A histidine on one of the target's helices, lying against a strand, a loop and a helix of the starting binder, is the landmark of this site. The target is a PssE/Cps14G family polysaccharide biosynthesis glycosyltransferase from Erysipelotrichaceae, possibly one domain of it, and the binder is a 63-residue miniprotein. All structures and effects on binding come from computed models of the complex, not from measurement.

Target sequence: MIFVTLGTQDKTFKRLLIKIDELIDKGIIQGEVIVQAGKTSYQSNHMMLFTFCSQEQLNQYVEECDYMITHAGVGSIINGINHQKKVIAVARRAKYGEHENDHQVEITTKFAGFGYILGCIEVDELEEKISELKDFQTKPYESNNENFCNLIGKLIEGN

Starting binder sequence: HIERYRRRIPRESDLEDMLGLMFLVIQEELKGRGKTYKDYKVTVEIKKHEDGSVDIEIILEEQ

The histidine is His103. The binder's helix runs past it toward the target's Phe111, Phe114 and Tyr116, and also faces a target helix bearing Phe148 and Leu151. Each design mutates the parent sequence, meaning the best binder so far, and replaces it only if predicted to be better.

Design 1 combines R7K, F23L and E28L. The binder's Arg7 forms a salt bridge with target Glu106, Phe23 rests on target Phe148 and Leu151, and Glu28 lies against target Phe114, hydrogen-bonding to Tyr116 and pairing with Lys139. With these mutations, predicted binding suffers greatly. No reliable placement of the binder emerges, so the damage cannot be traced to one position.

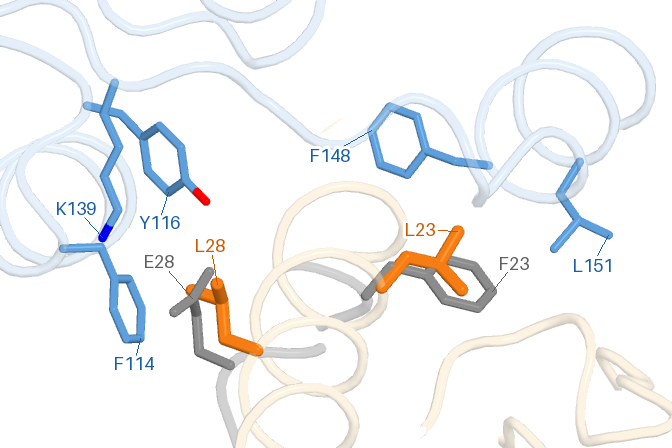
E28L and F23L near target Phe114, Tyr116, Lys139, Phe148 and Leu151, with old side chains gray, new ones orange and target residues blue. In every panel, a dashed line is a polar contact in that particular model; some don't hold up in repeat predictions, and the text doesn't count them.

Design 2 makes L21I in the binder's helix, where leucine contacts target Glu106, Ile107 and Lys110. What L21I produces is weaker predicted binding. Isoleucine keeps Glu106 and Ile107 but misses Lys110, and the binder's Ile9 leaves His103. Branching nearer the backbone probably fits this surface less well.

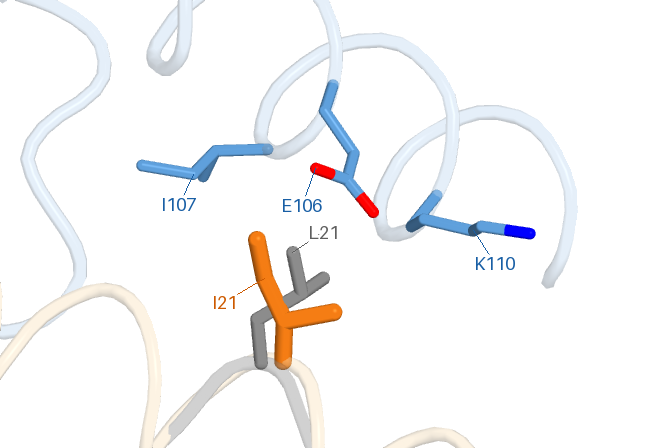
L21I with target Glu106, Ile107 and Lys110.

Design 3 makes L24F, at a helix leucine surrounded by target Lys110, Phe111, Phe114, Tyr116 and Tyr141. The change increases the binder's predicted affinity and enters the parent sequence. Phenylalanine gives up Lys110 but keeps the aromatic neighbors, and the binder's Lys31 no longer sits near the like-charged target Lys139. A ring plausibly fills this aromatic pocket better than leucine does.

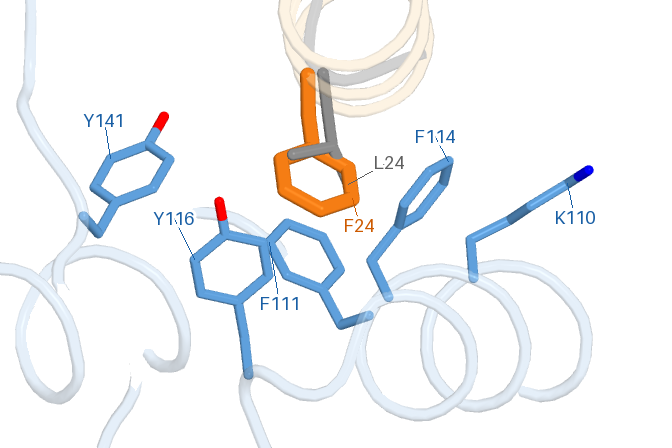
L24F with target Lys110, Phe111, Phe114, Tyr116 and Tyr141.

Design 4 makes E16R, at a helix glutamate lying against target Ile156. On the matter of this charge reversal, modelled binding is essentially unaffected, and the parent stays. Arginine only grazes target Phe148. Neither residue has a charged partner, which may explain the indifference.

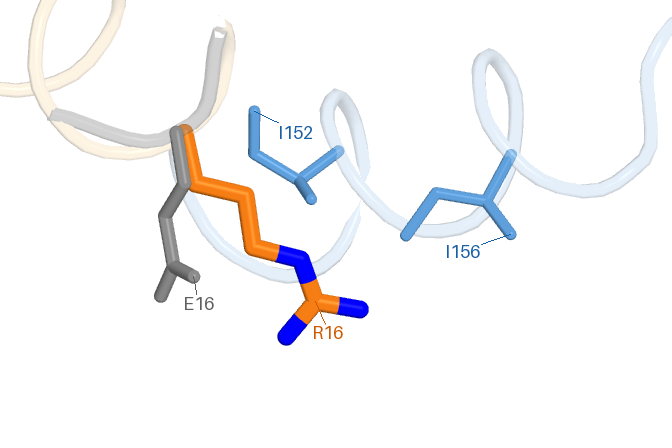
E16R with target Ile152 and Ile156.

Design 5 makes L19F, where the helix leucine touches target Ile152. The result is much the same predicted binding, and the mutation is not kept. The ring also reaches target Phe148, Leu151 and Leu155, so broader contact need not bring a gain.

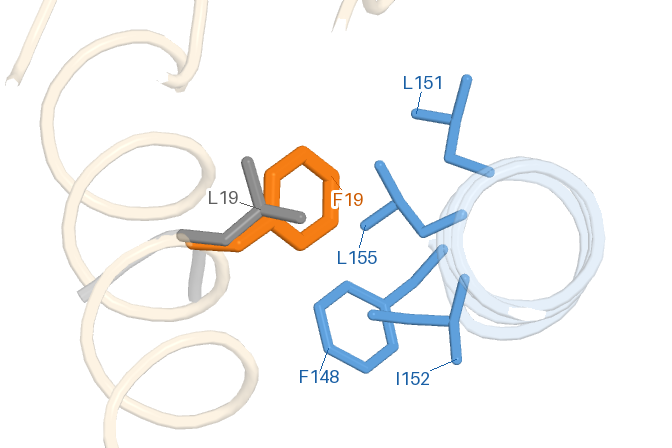
L19F with target Phe148, Leu151, Ile152 and Leu155.

Design 6 makes K48Y on the binder's second strand, where lysine brushes target Asn159. The change does not appreciably alter predicted affinity and is dropped. Tyrosine only skims target Leu155 and Asn159, suggesting a position too peripheral to matter much.

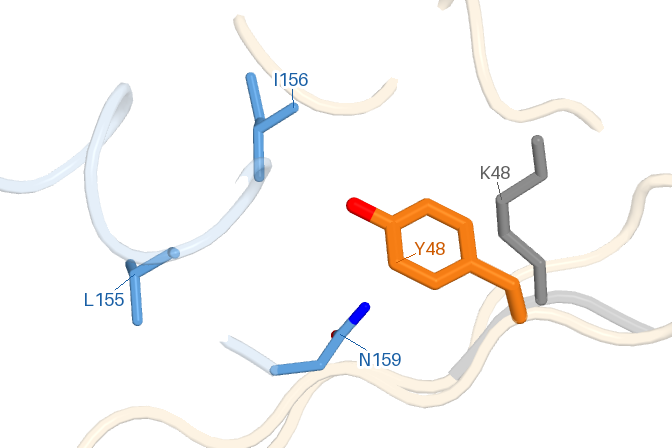
K48Y with target Leu155, Ile156 and Asn159.

Design 7 makes R7L on the first strand, replacing the arginine paired with target Glu106. Predicted binding suffers severely. Leucine finds no lasting contact with the target. Because this mutation stands alone, it points to the salt bridge as an important anchor that a short, uncharged side chain cannot supply.

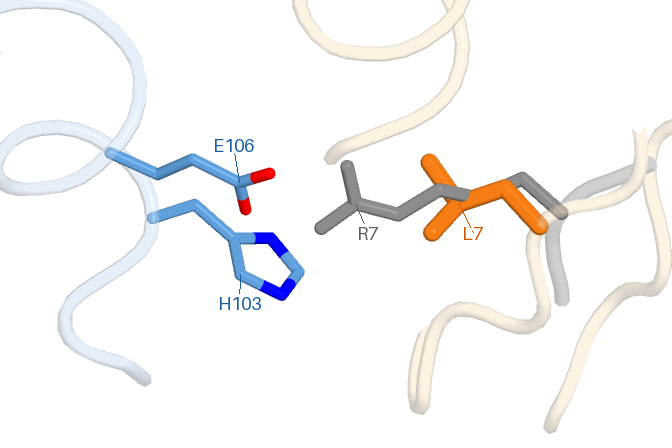
R7L with target His103 and Glu106.

Design 8 combines R11N, V25Y and Q27L. The binder's loop residue Arg11 forms a salt bridge with target Glu100, Val25 rests on target Lys110, and Gln27 lightly touches target Tyr141, Glu142 and Asn144. Together they produce far weaker predicted binding. Asn11 hydrogen-bonds to Glu100, Tyr25 keeps Lys110 and hydrogen-bonds to Glu106, and Leu27 meets Tyr141. The lost charge pair or the bulky tyrosine could be responsible, but neither is tested alone.

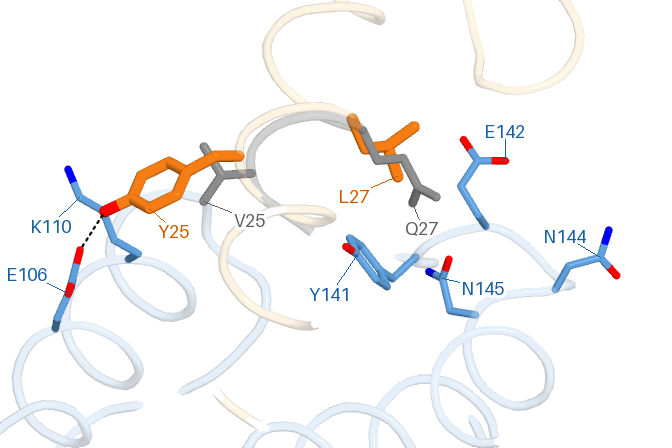
Q27L and V25Y with target Glu106, Lys110, Tyr141, Glu142 and Asn144.

Design 9 combines H1S, F23M and T36S. The binder's His1 and Thr36 have no persistent target contact, while Phe23 lies on target Phe148. The set increases predicted affinity and is carried forward. Met23 now meets target Leu151, and both serines remain free of the target. Flexible methionine may settle better on this hydrophobic helix, although its contribution is not isolated.

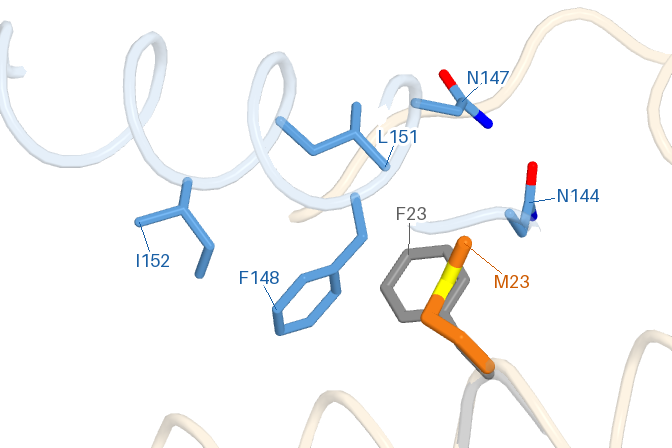
F23M with target Asn144, Phe148, Leu151 and Ile152.

Design 10 combines Y5H, H49Y and E62P, at strand positions with no regular target contact. Modelled binding is practically unaffected, and the parent is retained. The new residues do not engage the target either, which is the likely explanation.

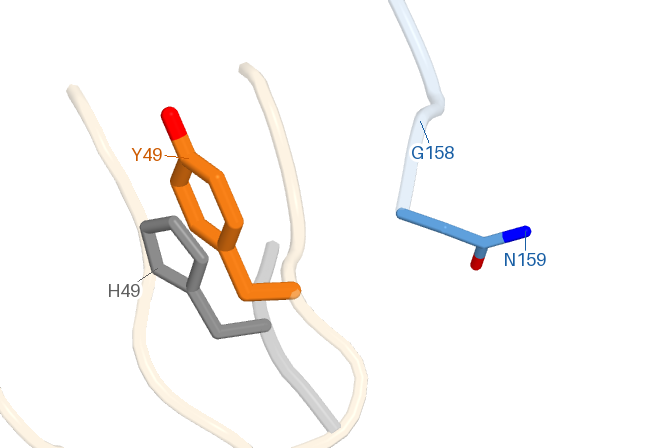
H49Y with target Gly158 and Asn159.

Design 11 combines D14E, E28M and Y37S. The binder's Asp14 hydrogen-bonds to target Asn101 and His103, leaning on the latter near the like-charged Glu100. Glu28 contacts target Phe114 and hydrogen-bonds to Tyr116, and Tyr37 rests on target Asn144. The outcome is roughly unaltered predicted binding, and none is kept. The binder shifts, with Glu14 retaining both hydrogen bonds and Ser37 just reaching Asn144. Met28 lies against target Phe114, Tyr116 and Tyr141, while Phe24 gains Lys110 and Gln27 bonds to Tyr141. These additions may offset the lost hydrogen bond to Tyr116.

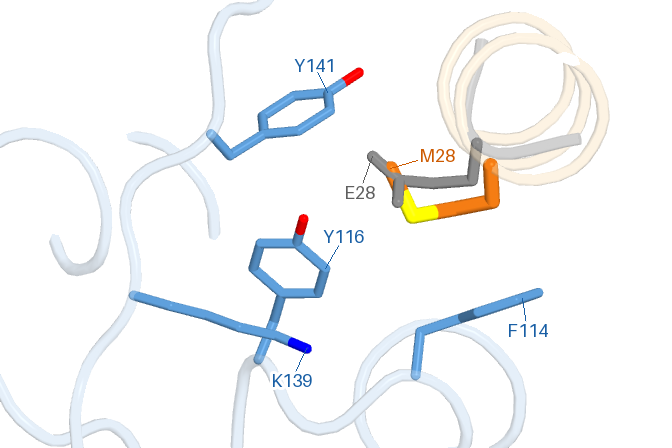
E28M with target Phe114, Tyr116, Lys139 and Tyr141.

Design 12 combines M18H, G20Y and Y37S. The binder's Met18 sits on target His103, Gly20 is in faint contact with target Val74 and Phe148, and Tyr37 meets target Asn144. These changes decrease predicted affinity. His18 stays on His103, Tyr20 reaches target Phe148 and Ile152, and Ser37 makes a backbone hydrogen bond with target Asn145. Phe24 gains Lys110, but Pro10 and Asp14 lose His103. A ring in place of glycine may nudge the helix out of position, though the mutations cannot be separated.

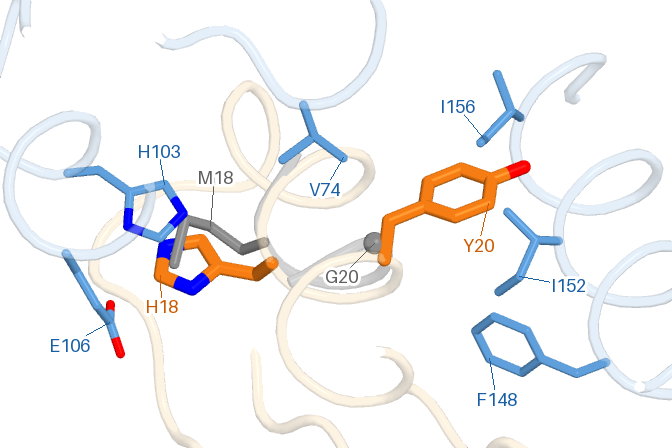
G20Y and M18H with target Val74, His103, Phe148 and Ile152.

Design 13 makes I26V, at a helix position that has no stable target contact. Predicted binding is about the same, so the parent stands. Valine also stays clear of the target, and the missing methyl group seems to matter little.

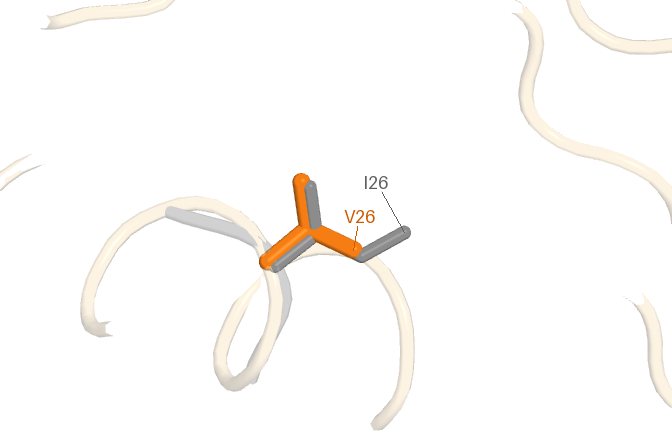
I26V, with no target residue close enough to be drawn.

Design 14 combines L21K, F24W and E28W. The binder's Leu21 contacts target Glu106, Ile107, Lys110 and Phe111. Phe24 occupies the aromatic pocket, and Glu28 lies beside it on target Phe114 and Tyr116. What they produce is much weaker predicted binding, with no dependable model of the complex. A charge on a largely hydrophobic patch and crowding by the tryptophans are both possible causes.

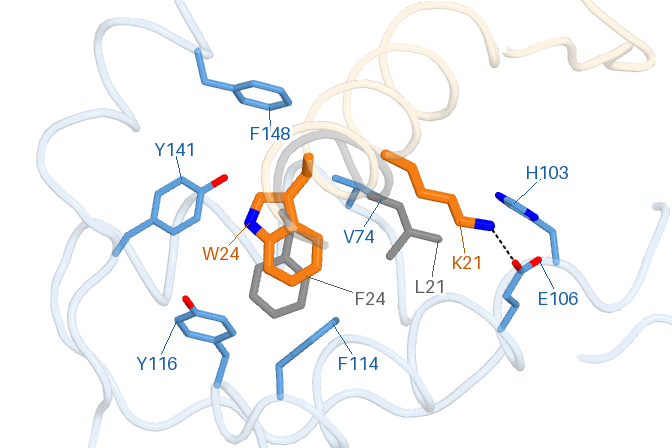
F24W and L21K with target Val74, Glu106, Phe114, Tyr116 and Tyr141.

Design 15 combines G20L, M23V and E28L. The binder's Gly20 lies just within reach of target Val74 and Phe148, Met23 touches target Leu151, and Glu28 contacts target Phe114 and bonds to Tyr116. The combination sharply decreases predicted affinity. Leu20 meets Val74, Val23 meets Phe148, and Leu28 keeps its neighbors without the hydrogen bond. Phe24 loses Phe114, although Val25 gains it and Gln27 engages target Tyr141. Since design 11 tolerates losing the same bond, bulk at position 20 or poorer packing around the pocket seems a likelier cause.

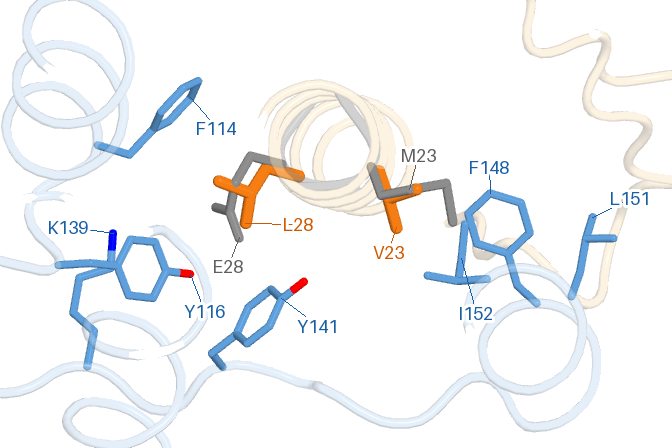
E28L and M23V with target Phe114, Tyr116, Tyr141, Phe148 and Leu151.

Design 16 combines R7I, M18Y and I46H. The binder's Arg7 pairs with target Glu106, Met18 rests on target His103, and Ile46 on target Leu155. Modelled binding suffers. Tyr18 and His46 keep those partners and Leu15 gains target Ile152 and Leu155, but Ile7 has no lasting contact, and Pro10 and Asp14 come away from His103. Given design 7, the missing salt bridge probably contributes.

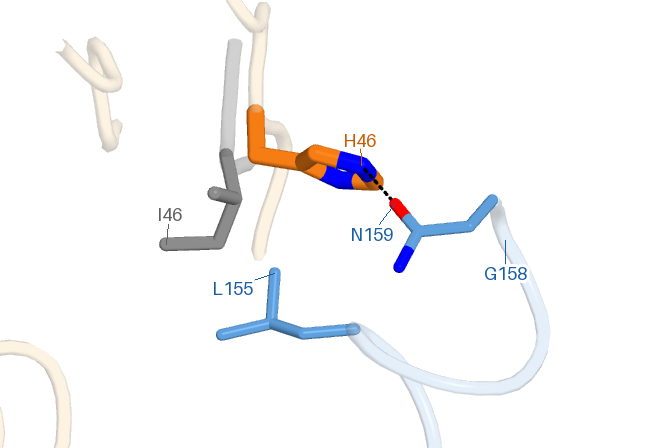
I46H with target Leu155, Gly158 and Asn159.

Design 17 combines P10E, H49Y and E50K. The binder's loop residue Pro10 lies against target His103, whereas His49 and Glu50 make no steady contact. The result is tighter predicted binding, and all three mutations are kept. None of the new residues holds on to the target, and Asp14 loses its hydrogen bond to His103, so the contacts do not explain the gain.

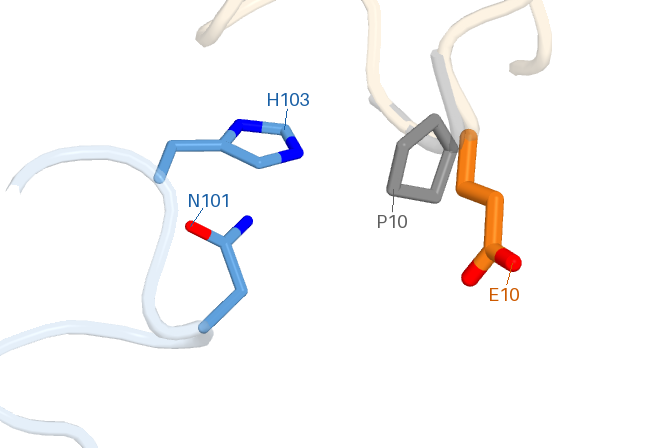
P10E with target Asn101 and His103.

Design 17 is the best overall, carrying H1S, P10E, F23M, L24F, T36S, H49Y and E50K. Its interface is modelled with confidence, and it is predicted to bind far better than the starting binder.

Final binder sequence: SIERYRRRIERESDLEDMLGLMMFVIQEELKGRGKSYKDYKVTVEIKKYKDGSVDIEIILEEQ

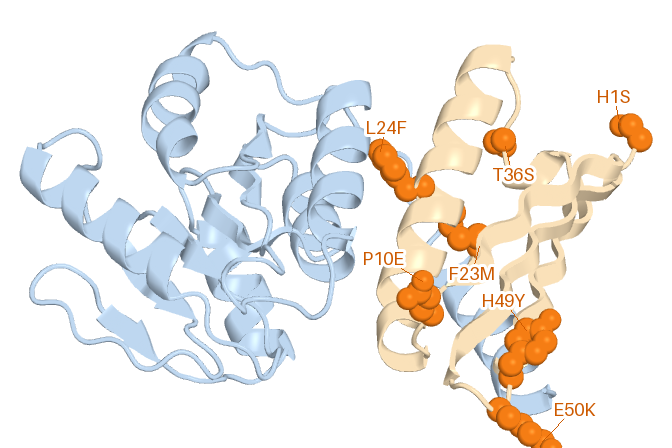
The final complex, with the target pale blue, the binder pale orange and side chains that differ from the start as orange spheres.

The predictions favor a binder with a hydrophobic helix face and a charged anchor beside it. The clearest preferences are arginine at position 7 for target Glu106, leucine at 21 over target Ile107 and Lys110, and phenylalanine at 24 among target Phe111, Phe114, Tyr116 and Tyr141. Less firmly, they favor methionine at 23 near target Phe148 and Leu151, glycine at 20, and glutamate or methionine at 28 against target Tyr116. The best model also places binder Asp14 and Met18 at target His103, Asp17 at the backbone of target Val74, and Arg11 at target Glu100.

The models argue against leucine at 7 and isoleucine at 21. On evidence from combined mutations only, they also discourage other replacements of Arg7, lysine at 21, large side chains at 20, rings at 18, tryptophan at 24, and leucine or tryptophan at 28. Extra contact alone, as at position 19, brings no predicted benefit.